Biochemist: The target is a DUF1735 domain-containing protein from Alistipes: MKRILIFLCTIASTAGYISCSDSAIGDEYGSTLIYMPQATHNLGTDNNLTLKLSKEAVTATPSKRTQTTLGIYRAGTAPKESATVDLLIDKDSLTSAQQYAQSGNAGSKYDIYKTGVLLDKKYYDKLPETLTIPNGSREATTQLVLHNAEIFADYPVGQILLLPVRIANPTRYTLNHSLSLTMVVITLAD

The starting minibinder is: DKRLIRIFFRIFSTKYEGDFERLFKRSKNVLMKNLKVDLFELYNIYKRKGEVSSFKFGAVLAQLLHLIEVSKDKEVKRVFKKFVDEVKKSL

Folding the sequences together gives this model.
């Protein structure tokens, strides 16, 4: 019995050494950031999320509603405490982009801002005012649900509609600022 | 976007998978460990089903772009940047 205990103490010492030298224990090589995954689809070139609506599809199915996922994600393995952000429509960022596009100094990436207009809140289901990543989770999502028929009733084919969705004011962690805005670009096609 | 995801994984599987595995193996960095887990989980789903969640794909992209910005390993920055640039060029 005593010799078995001595053997177990030796194993515990080795395990303790491994735990100390493999410092996943409190050694994080970077900060936990919160960001919008849907802002990355142009690989950092811009923050656009493009949705194409079809008038023919609405004519065939008047109840058609285009949906897309918006949300936040956090990197980090542990601990993963709860984090909440505000979800905002950043009208000022849109106004600034539109002003820059009209200046004549903008490249073709800004062409959408020359004719694009803000998507009014009546054309989509109300977004939540906040998103919360629960303790132990990496993400929180919501759906942007467009009112396709109402949009085509008020706008012609070829119109661009813009919805600047921003996250702000995290209760924990830090925002990845370059990935804290998703510009939803809605194109109206036949 | 199905086209972006297809191009991403085609280039990854044919040219970069070995380099990514080598860099993941030598790294103790938590951001690298997170990317490894999320990238290979997504890649395995893609190989089985031919499609993946756009949201989860965006999360992999965000982690990749962040490491290009902040990694202290010059080869991680170079290889990941080269990979992203090749994907962009192929779109």
């Amino acid at each position: 019995m005593k010799r078995i205990l001595i053997f177990l103490c030796t194993i515990a010492s080795t395990a303790g050494y491994i735990s100390c030298s493999d410092s996943a224990i409190g050694d994080e090589y970077g900060s936990t950031l919160i960001y919008m995954p849907q802002a990355t689809h142009n690989l950092g070139t811009d923050n656009n999320l493009t949705l194409k609506l079809s008038k023919e599809a609405v004519t065939a199915t008047p109840s058609k509603r285009t949906q897309t996922t918006l949300g936040i994600y956090r990197a980090g393995t542990a601990p993963k405490e709860s984090a909440t952000v505000d979800l905002l429509i950043d009208k000022d960022s849109l106004t600034s982009a539109q002003q820059y596009a009209q200046s004549g100094n903008a490249g073709s990436k800004y062409d959408i801002y020359k004719t694009g207009v803000l998507l009014d809140k009546k054309y989509y289901d109300k977004l939540p005012e906040t998103l919360t990543i629960p303790n132990g989770s990496r993400e929180a999502t919501t759906q942007l649900v467009l009112h396709n028929a109402e949009i085509f009733a008020d706008y012609p084919v070829g119109q661009i509609l813009l919805l600047p969705v921003r996250i702000a004011n995290p209760t924990r962690y830090t925002l990845n600022h370059s990935l804290s805005l998703t510009m939803v670009v809605i194109t109206l096609a036949d | 976007d199905k086209r972006l995801i297809r191009i991403f994984f085609r280039i990854f599987s044919t040219k970069y998978e070995g380099d990514f595995e080598r860099l993941f193996k030598r790294s103790k960095n938590v951001l690298m460990k997170n990317l490894k887990v999320d990238l290979f989980e997504l890649y395995n789903i893609y190989k089985r089903k031919g499609e993946v969640s756009s949201f989860k794909f965006g999360a992999v992209l965000a982690q990749l772009l962040h490491l290009i910005e902040v990694s202290k390993d010059k080869e991680v920055k170079r290889v990941f940047k080269k990979f992203v640039d090749e994907v962009k060029k192929s779109l």

Structural biologist: Every structure and binding effect here is computed rather than measured.

Biochemist: What does the first step, N34->I in the binder's second helix, do?

Structural biologist: Predicted affinity falls. Isoleucine rests against target G76 just as asparagine does, so that contact doesn't explain the drop. Elsewhere, binder N29 loses its packing and hydrogen bond with target Y29.

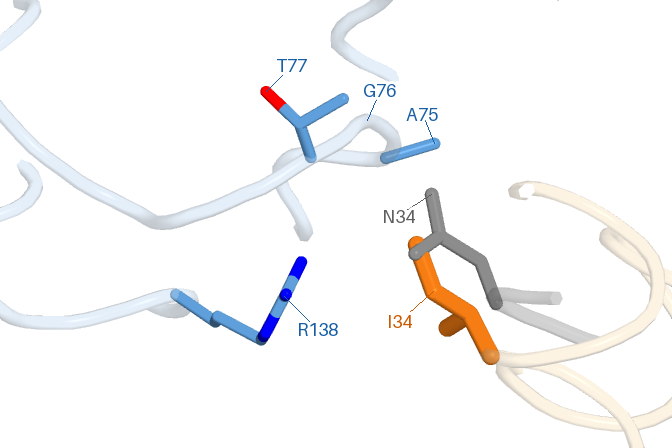
N34->I, with the old side chain gray, the new one orange, and target A75, G76, T77 and R138 blue. Dashes in these pictures mark polar contacts in a single prediction; the text counts only contacts that most of the models share.

Biochemist: And loop substitution N29->Q, with S54->G and Q63->M in helix 3?

Structural biologist: The design is predicted to bind worse. Q29 abandons target Y29, and glycine forfeits serine's hydrogen bonds to target Q38 and H41. Those losses may outweigh methionine's added packing on target Y35.

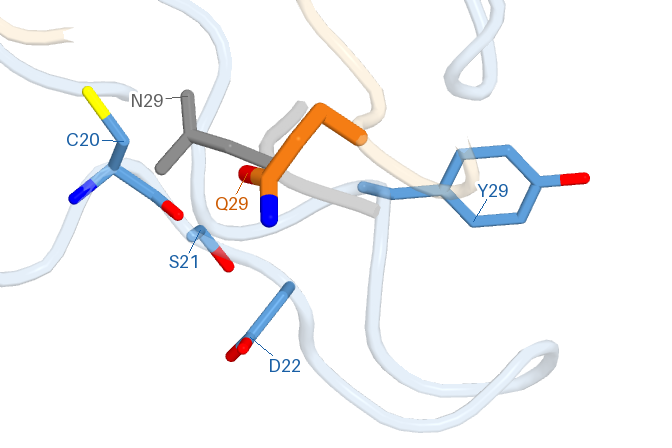
N29->Q near target C20, S21, D22 and Y29.

Biochemist: What about N34->V, A59->G in helix 3, and K88->V in helix 4?

Structural biologist: Predicted affinity falls sharply. The pose shifts, and glycine only grazes the target's Y35 and P37, where alanine nestles against P37 and Y73. V88 also lacks lysine's hydrogen bond to the target's L43 backbone. No single substitution can be blamed.

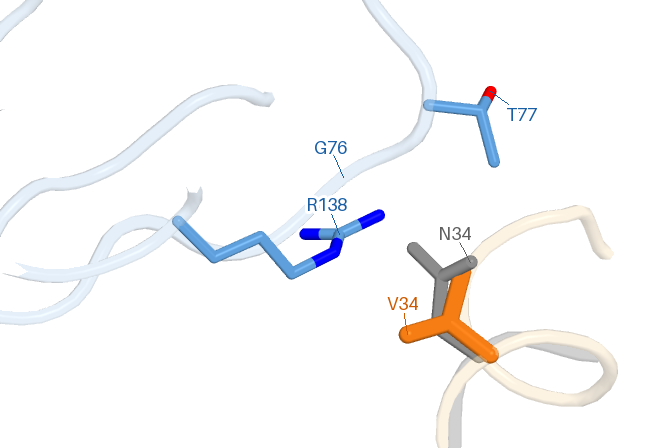
N34->V near target G76, T77 and R138, with the old binder laid onto the new pose.

Biochemist: And K88->F alone?

Structural biologist: It is predicted to bind worse. The ring lies against target L43 and T45 but cannot donate lysine's hydrogen bond, apparently a poor trade.

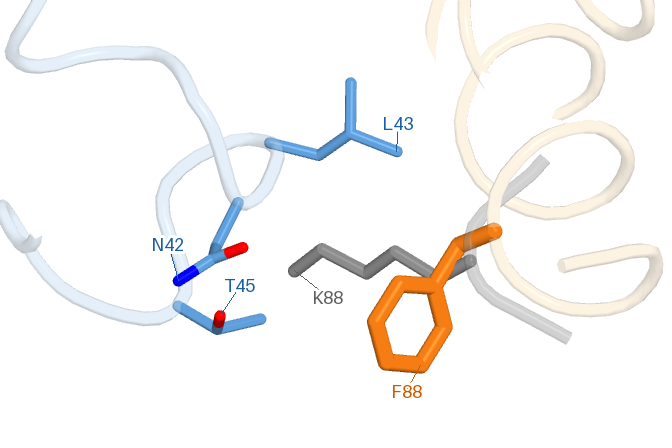
K88->F near target N42, L43 and T45.

Biochemist: How does A59->V fare?

Structural biologist: Predicted affinity holds about steady. Valine keeps the packing on target P37 and Y73, though the backbone hydrogen bond to Y35 goes. A little extra bulk seems tolerated.

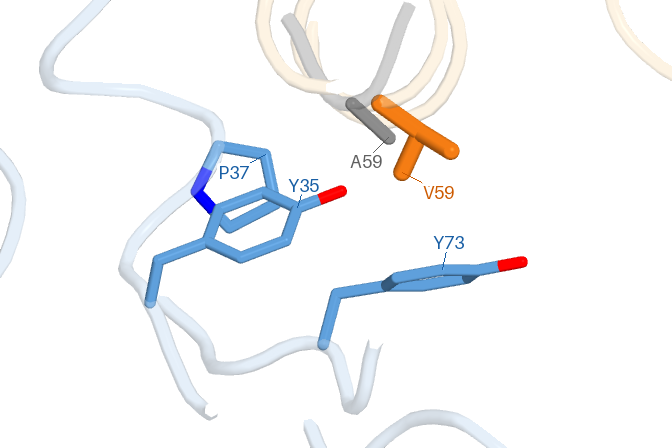
A59->V near target Y35, P37 and Y73.

Biochemist: Next, loop substitution K28->S with G58->L, A62->L and L65->N in helix 3?

Structural biologist: Predicted affinity falls. The binder repositions, with the new leucines reaching target I4 and F7, respectively. But position 58's backbone hydrogen bond to target T40 disappears, and binder positions 4 and 65 leave target L43. The new hydrophobic contacts apparently don't compensate.

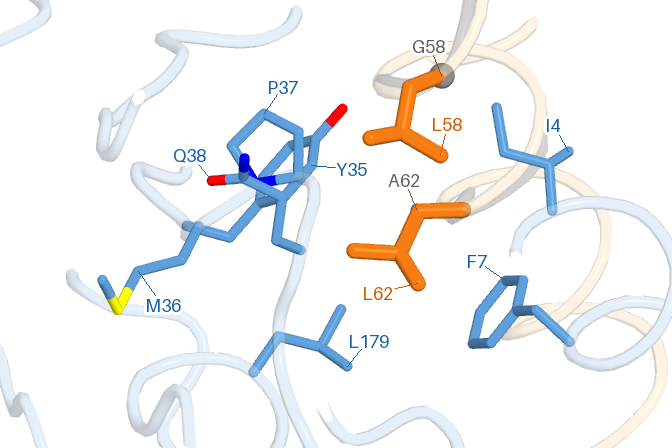
A62->L and G58->L near target I4, F7, Y35, P37, Q38 and L179, with the old binder laid onto the new pose.

Biochemist: What of L61->I, also in helix 3?

Structural biologist: Predicted binding is essentially unchanged. Both isomers sit against target T40 and L43, so the branching seems to matter little.

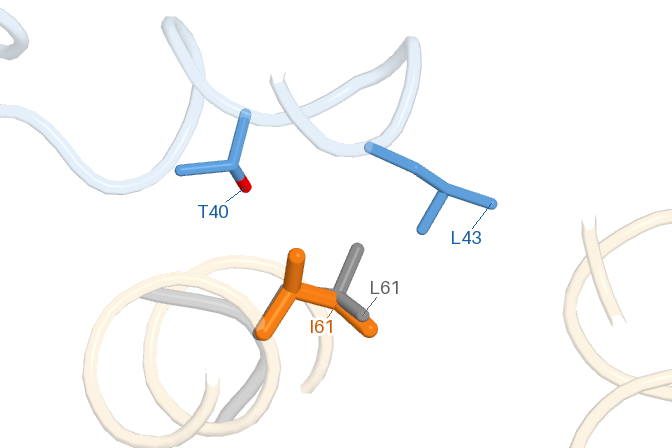
L61->I near target T40 and L43, with the old binder laid onto the new pose.

Biochemist: And reversing a charge with K28->D?

Structural biologist: Predicted affinity stays level. Lysine merely brushes target S21, and aspartate finds no lasting partner. Binder N29 loses its hydrogen bond to target Y29, suggesting that bond is dispensable.

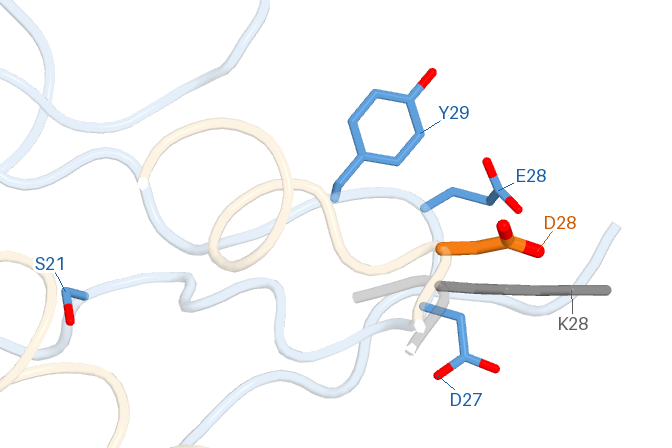
K28->D near target S21, D27, E28 and Y29.

Biochemist: What happens with L4->W in helix 1?

Structural biologist: Predicted affinity rises, making this the best design so far. Leucine touches target H41 and L43, tryptophan only L43, so the contacts leave the gain unexplained.

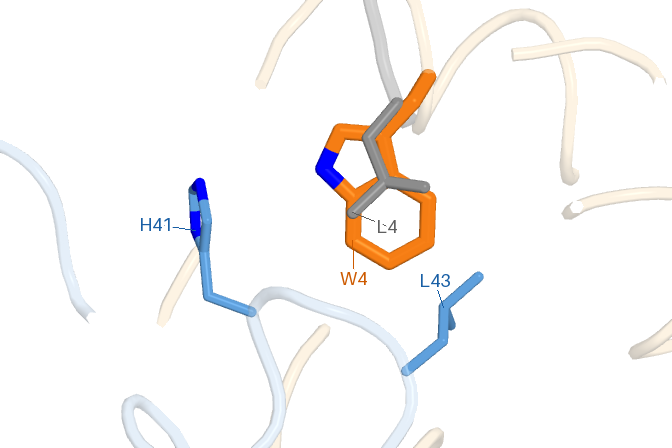
L4->W near target H41 and L43.

Biochemist: Keeping W4, what do K56->R, G58->D and H66->F in helix 3 do?

Structural biologist: The design is predicted to bind better, and all three carry forward. In a shifted pose, position 66 trades target L33 for N176, S178 and L179, plausibly burying its nonpolar ring. R56 lies against target E139, replacing lysine's salt bridge, but nears the like-charged R138. D58 makes only glancing contact, and W4 leaves target L43. Credit belongs to the combination.

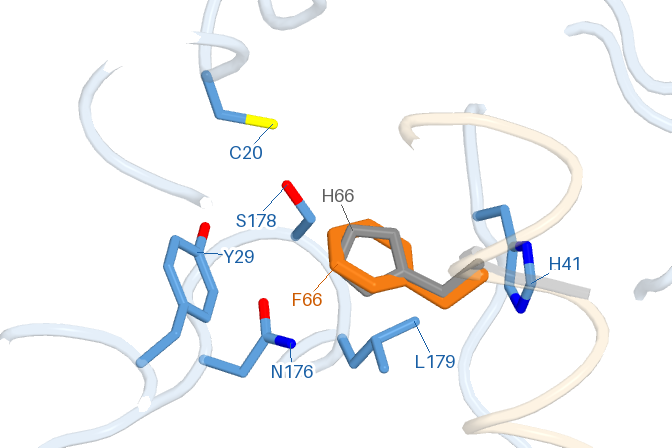
H66->F near target H41, N176, S178 and L179, with the old binder laid onto the new pose.

Biochemist: Then R10->K and L23->F in helix 1, loop substitution S27->T, and A62->T?

Structural biologist: Predicted affinity rises, giving a new best design so far. The pose moves again. Where alanine simply touches target P37, threonine hydrogen-bonds to its backbone and packs against Y35 and L179, a good use of a hydroxyl and a methyl. The other three stay off the target, so T62 is the likeliest contributor, though it isn't tested alone.

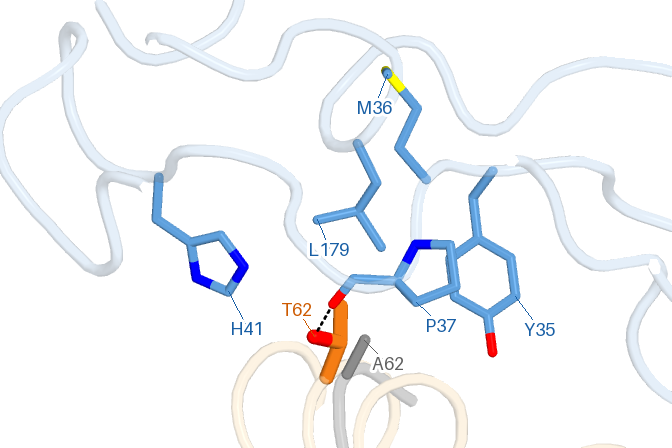
A62->T near target Y35, M36, P37, H41 and L179.

Biochemist: From there, how about N34->A, F55->L, Q63->D and F66->S?

Structural biologist: It is predicted to bind far worse, with no reliable placement on the target. In the best design so far, F55 fills a patch including target P37, G71, I72 and T141, F66 covers L179, and Q63 hydrogen-bonds to Y35. Shrinking them together probably removes too much support.

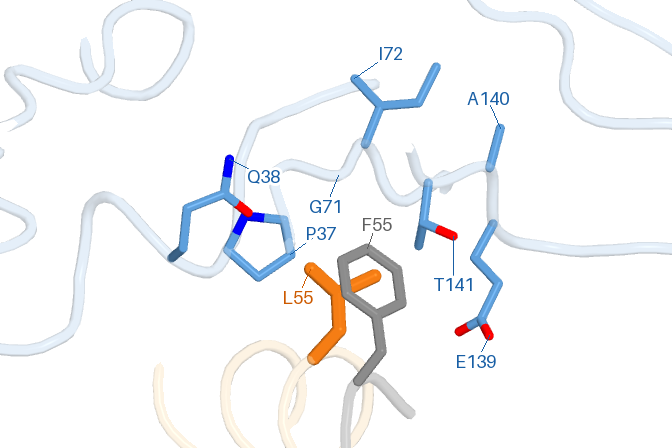
F55->L near target P37, G71, I72, E139 and T141.

Biochemist: And V30->F and E41->Y in helix 2, with A59->L?

Structural biologist: Predicted affinity plunges, and the binder's position becomes uncertain. Tyrosine cannot keep E41's salt bridge to target R138. Phenylalanine may crowd target S31, and leucine may overfill the space by P37 and Y73 that earlier accepts valine.

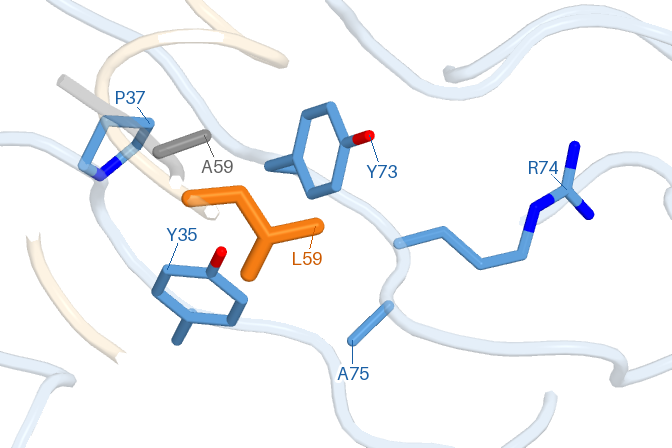
A59->L near target Y35, P37 and Y73, with the variant laid onto the earlier design's pose.

Biochemist: What about E41->L, A59->F, L65->V and F66->E?

Structural biologist: Again the design is predicted to bind far worse, without a trustworthy pose. Possible causes are the missing salt bridge, a large ring at 59, and a charge beside target L179. L65 is already off the interface.

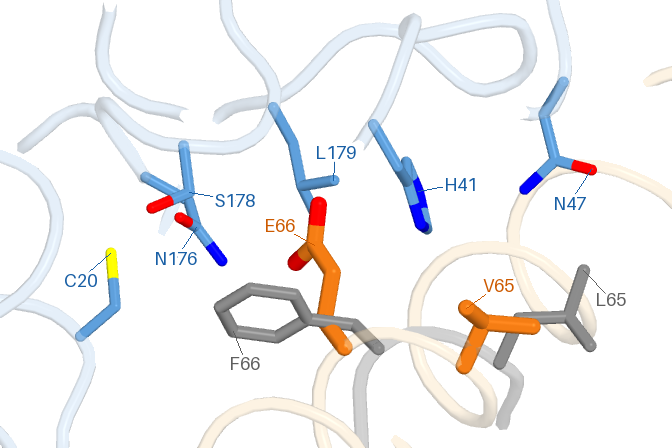
F66->E and L65->V near target H41, N176, S178 and L179, with the variant laid onto the earlier design's pose.

Biochemist: And N34->D and D38->P in helix 2, with T62->W and V70->R in helix 3?

Structural biologist: Predicted affinity falls steeply, and no dependable complex emerges. Proline removes D38's salt bridge to target R138 and may distort the helix. Tryptophan is probably too large for threonine's niche.

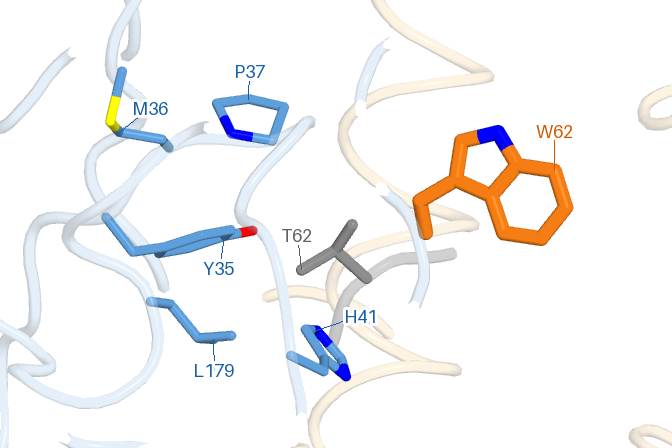
T62->W near target Y35, P37, H41 and L179, with the variant laid onto the earlier design's pose.

Biochemist: How do V37->A, D38->F, D58->N and T62->N fare?

Structural biologist: Predicted affinity drops heavily, with the pose unresolved. Alanine offers target G76 and T77 less surface than valine, F38 cannot pair with target R138's charge, and N62 lacks threonine's methyl. Any of these could contribute.

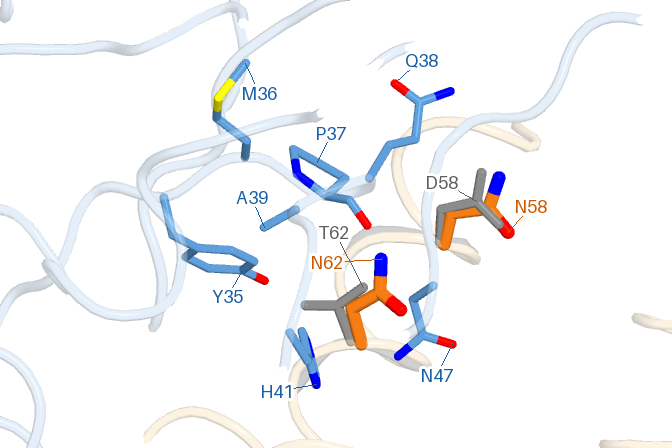
T62->N and D58->N near target Y35, P37, Q38 and H41, with the variant laid onto the earlier design's pose.

Biochemist: Which design is best overall?

Structural biologist: The one from step 11, with a confidently modelled interface and far better predicted binding than the start. It carries L4->W, R10->K, L23->F, S27->T, K56->R, G58->D, A62->T and H66->F: DKRWIRIFFKIFSTKYEGDFERFFKRTKNVLMKNLKVDLFELYNIYKRKGEVSSFRFDAVLTQLLFLIEVSKDKEVKRVFKKFVDEVKKSL

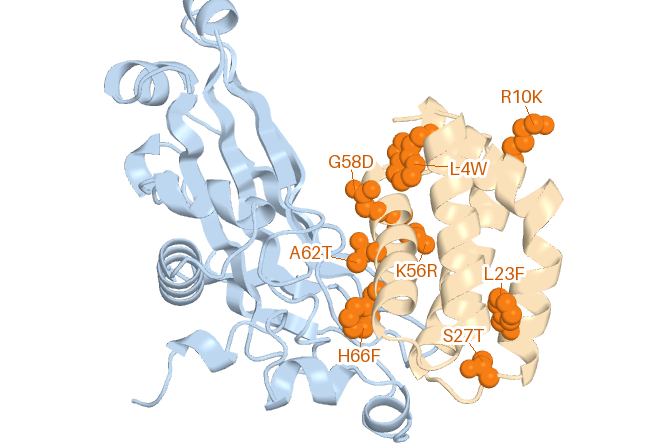
The final complex, target pale blue and binder pale orange, with side chains that differ from the start as orange spheres.

Biochemist: What does this target want from a binder?

Structural biologist: The predictions favor an interface carried by helices 2 and 3. Helix 3 offers aromatic F55 to the patch around target P37 and I72, and F66 to the one around L179. Between them, the favored choices are a small residue at 59, threonine at 62 to bond with the target's P37 backbone, and glutamine at 63 for Y35. Helix 2 brings N34 and V37 against target G76, and acidic D38 and E41 to R138.

The predictions argue against shrinking those aromatics, removing those acids, or placing bulky side chains at 59 and 62. Those warnings come from combined substitutions, so each individually remains an inference.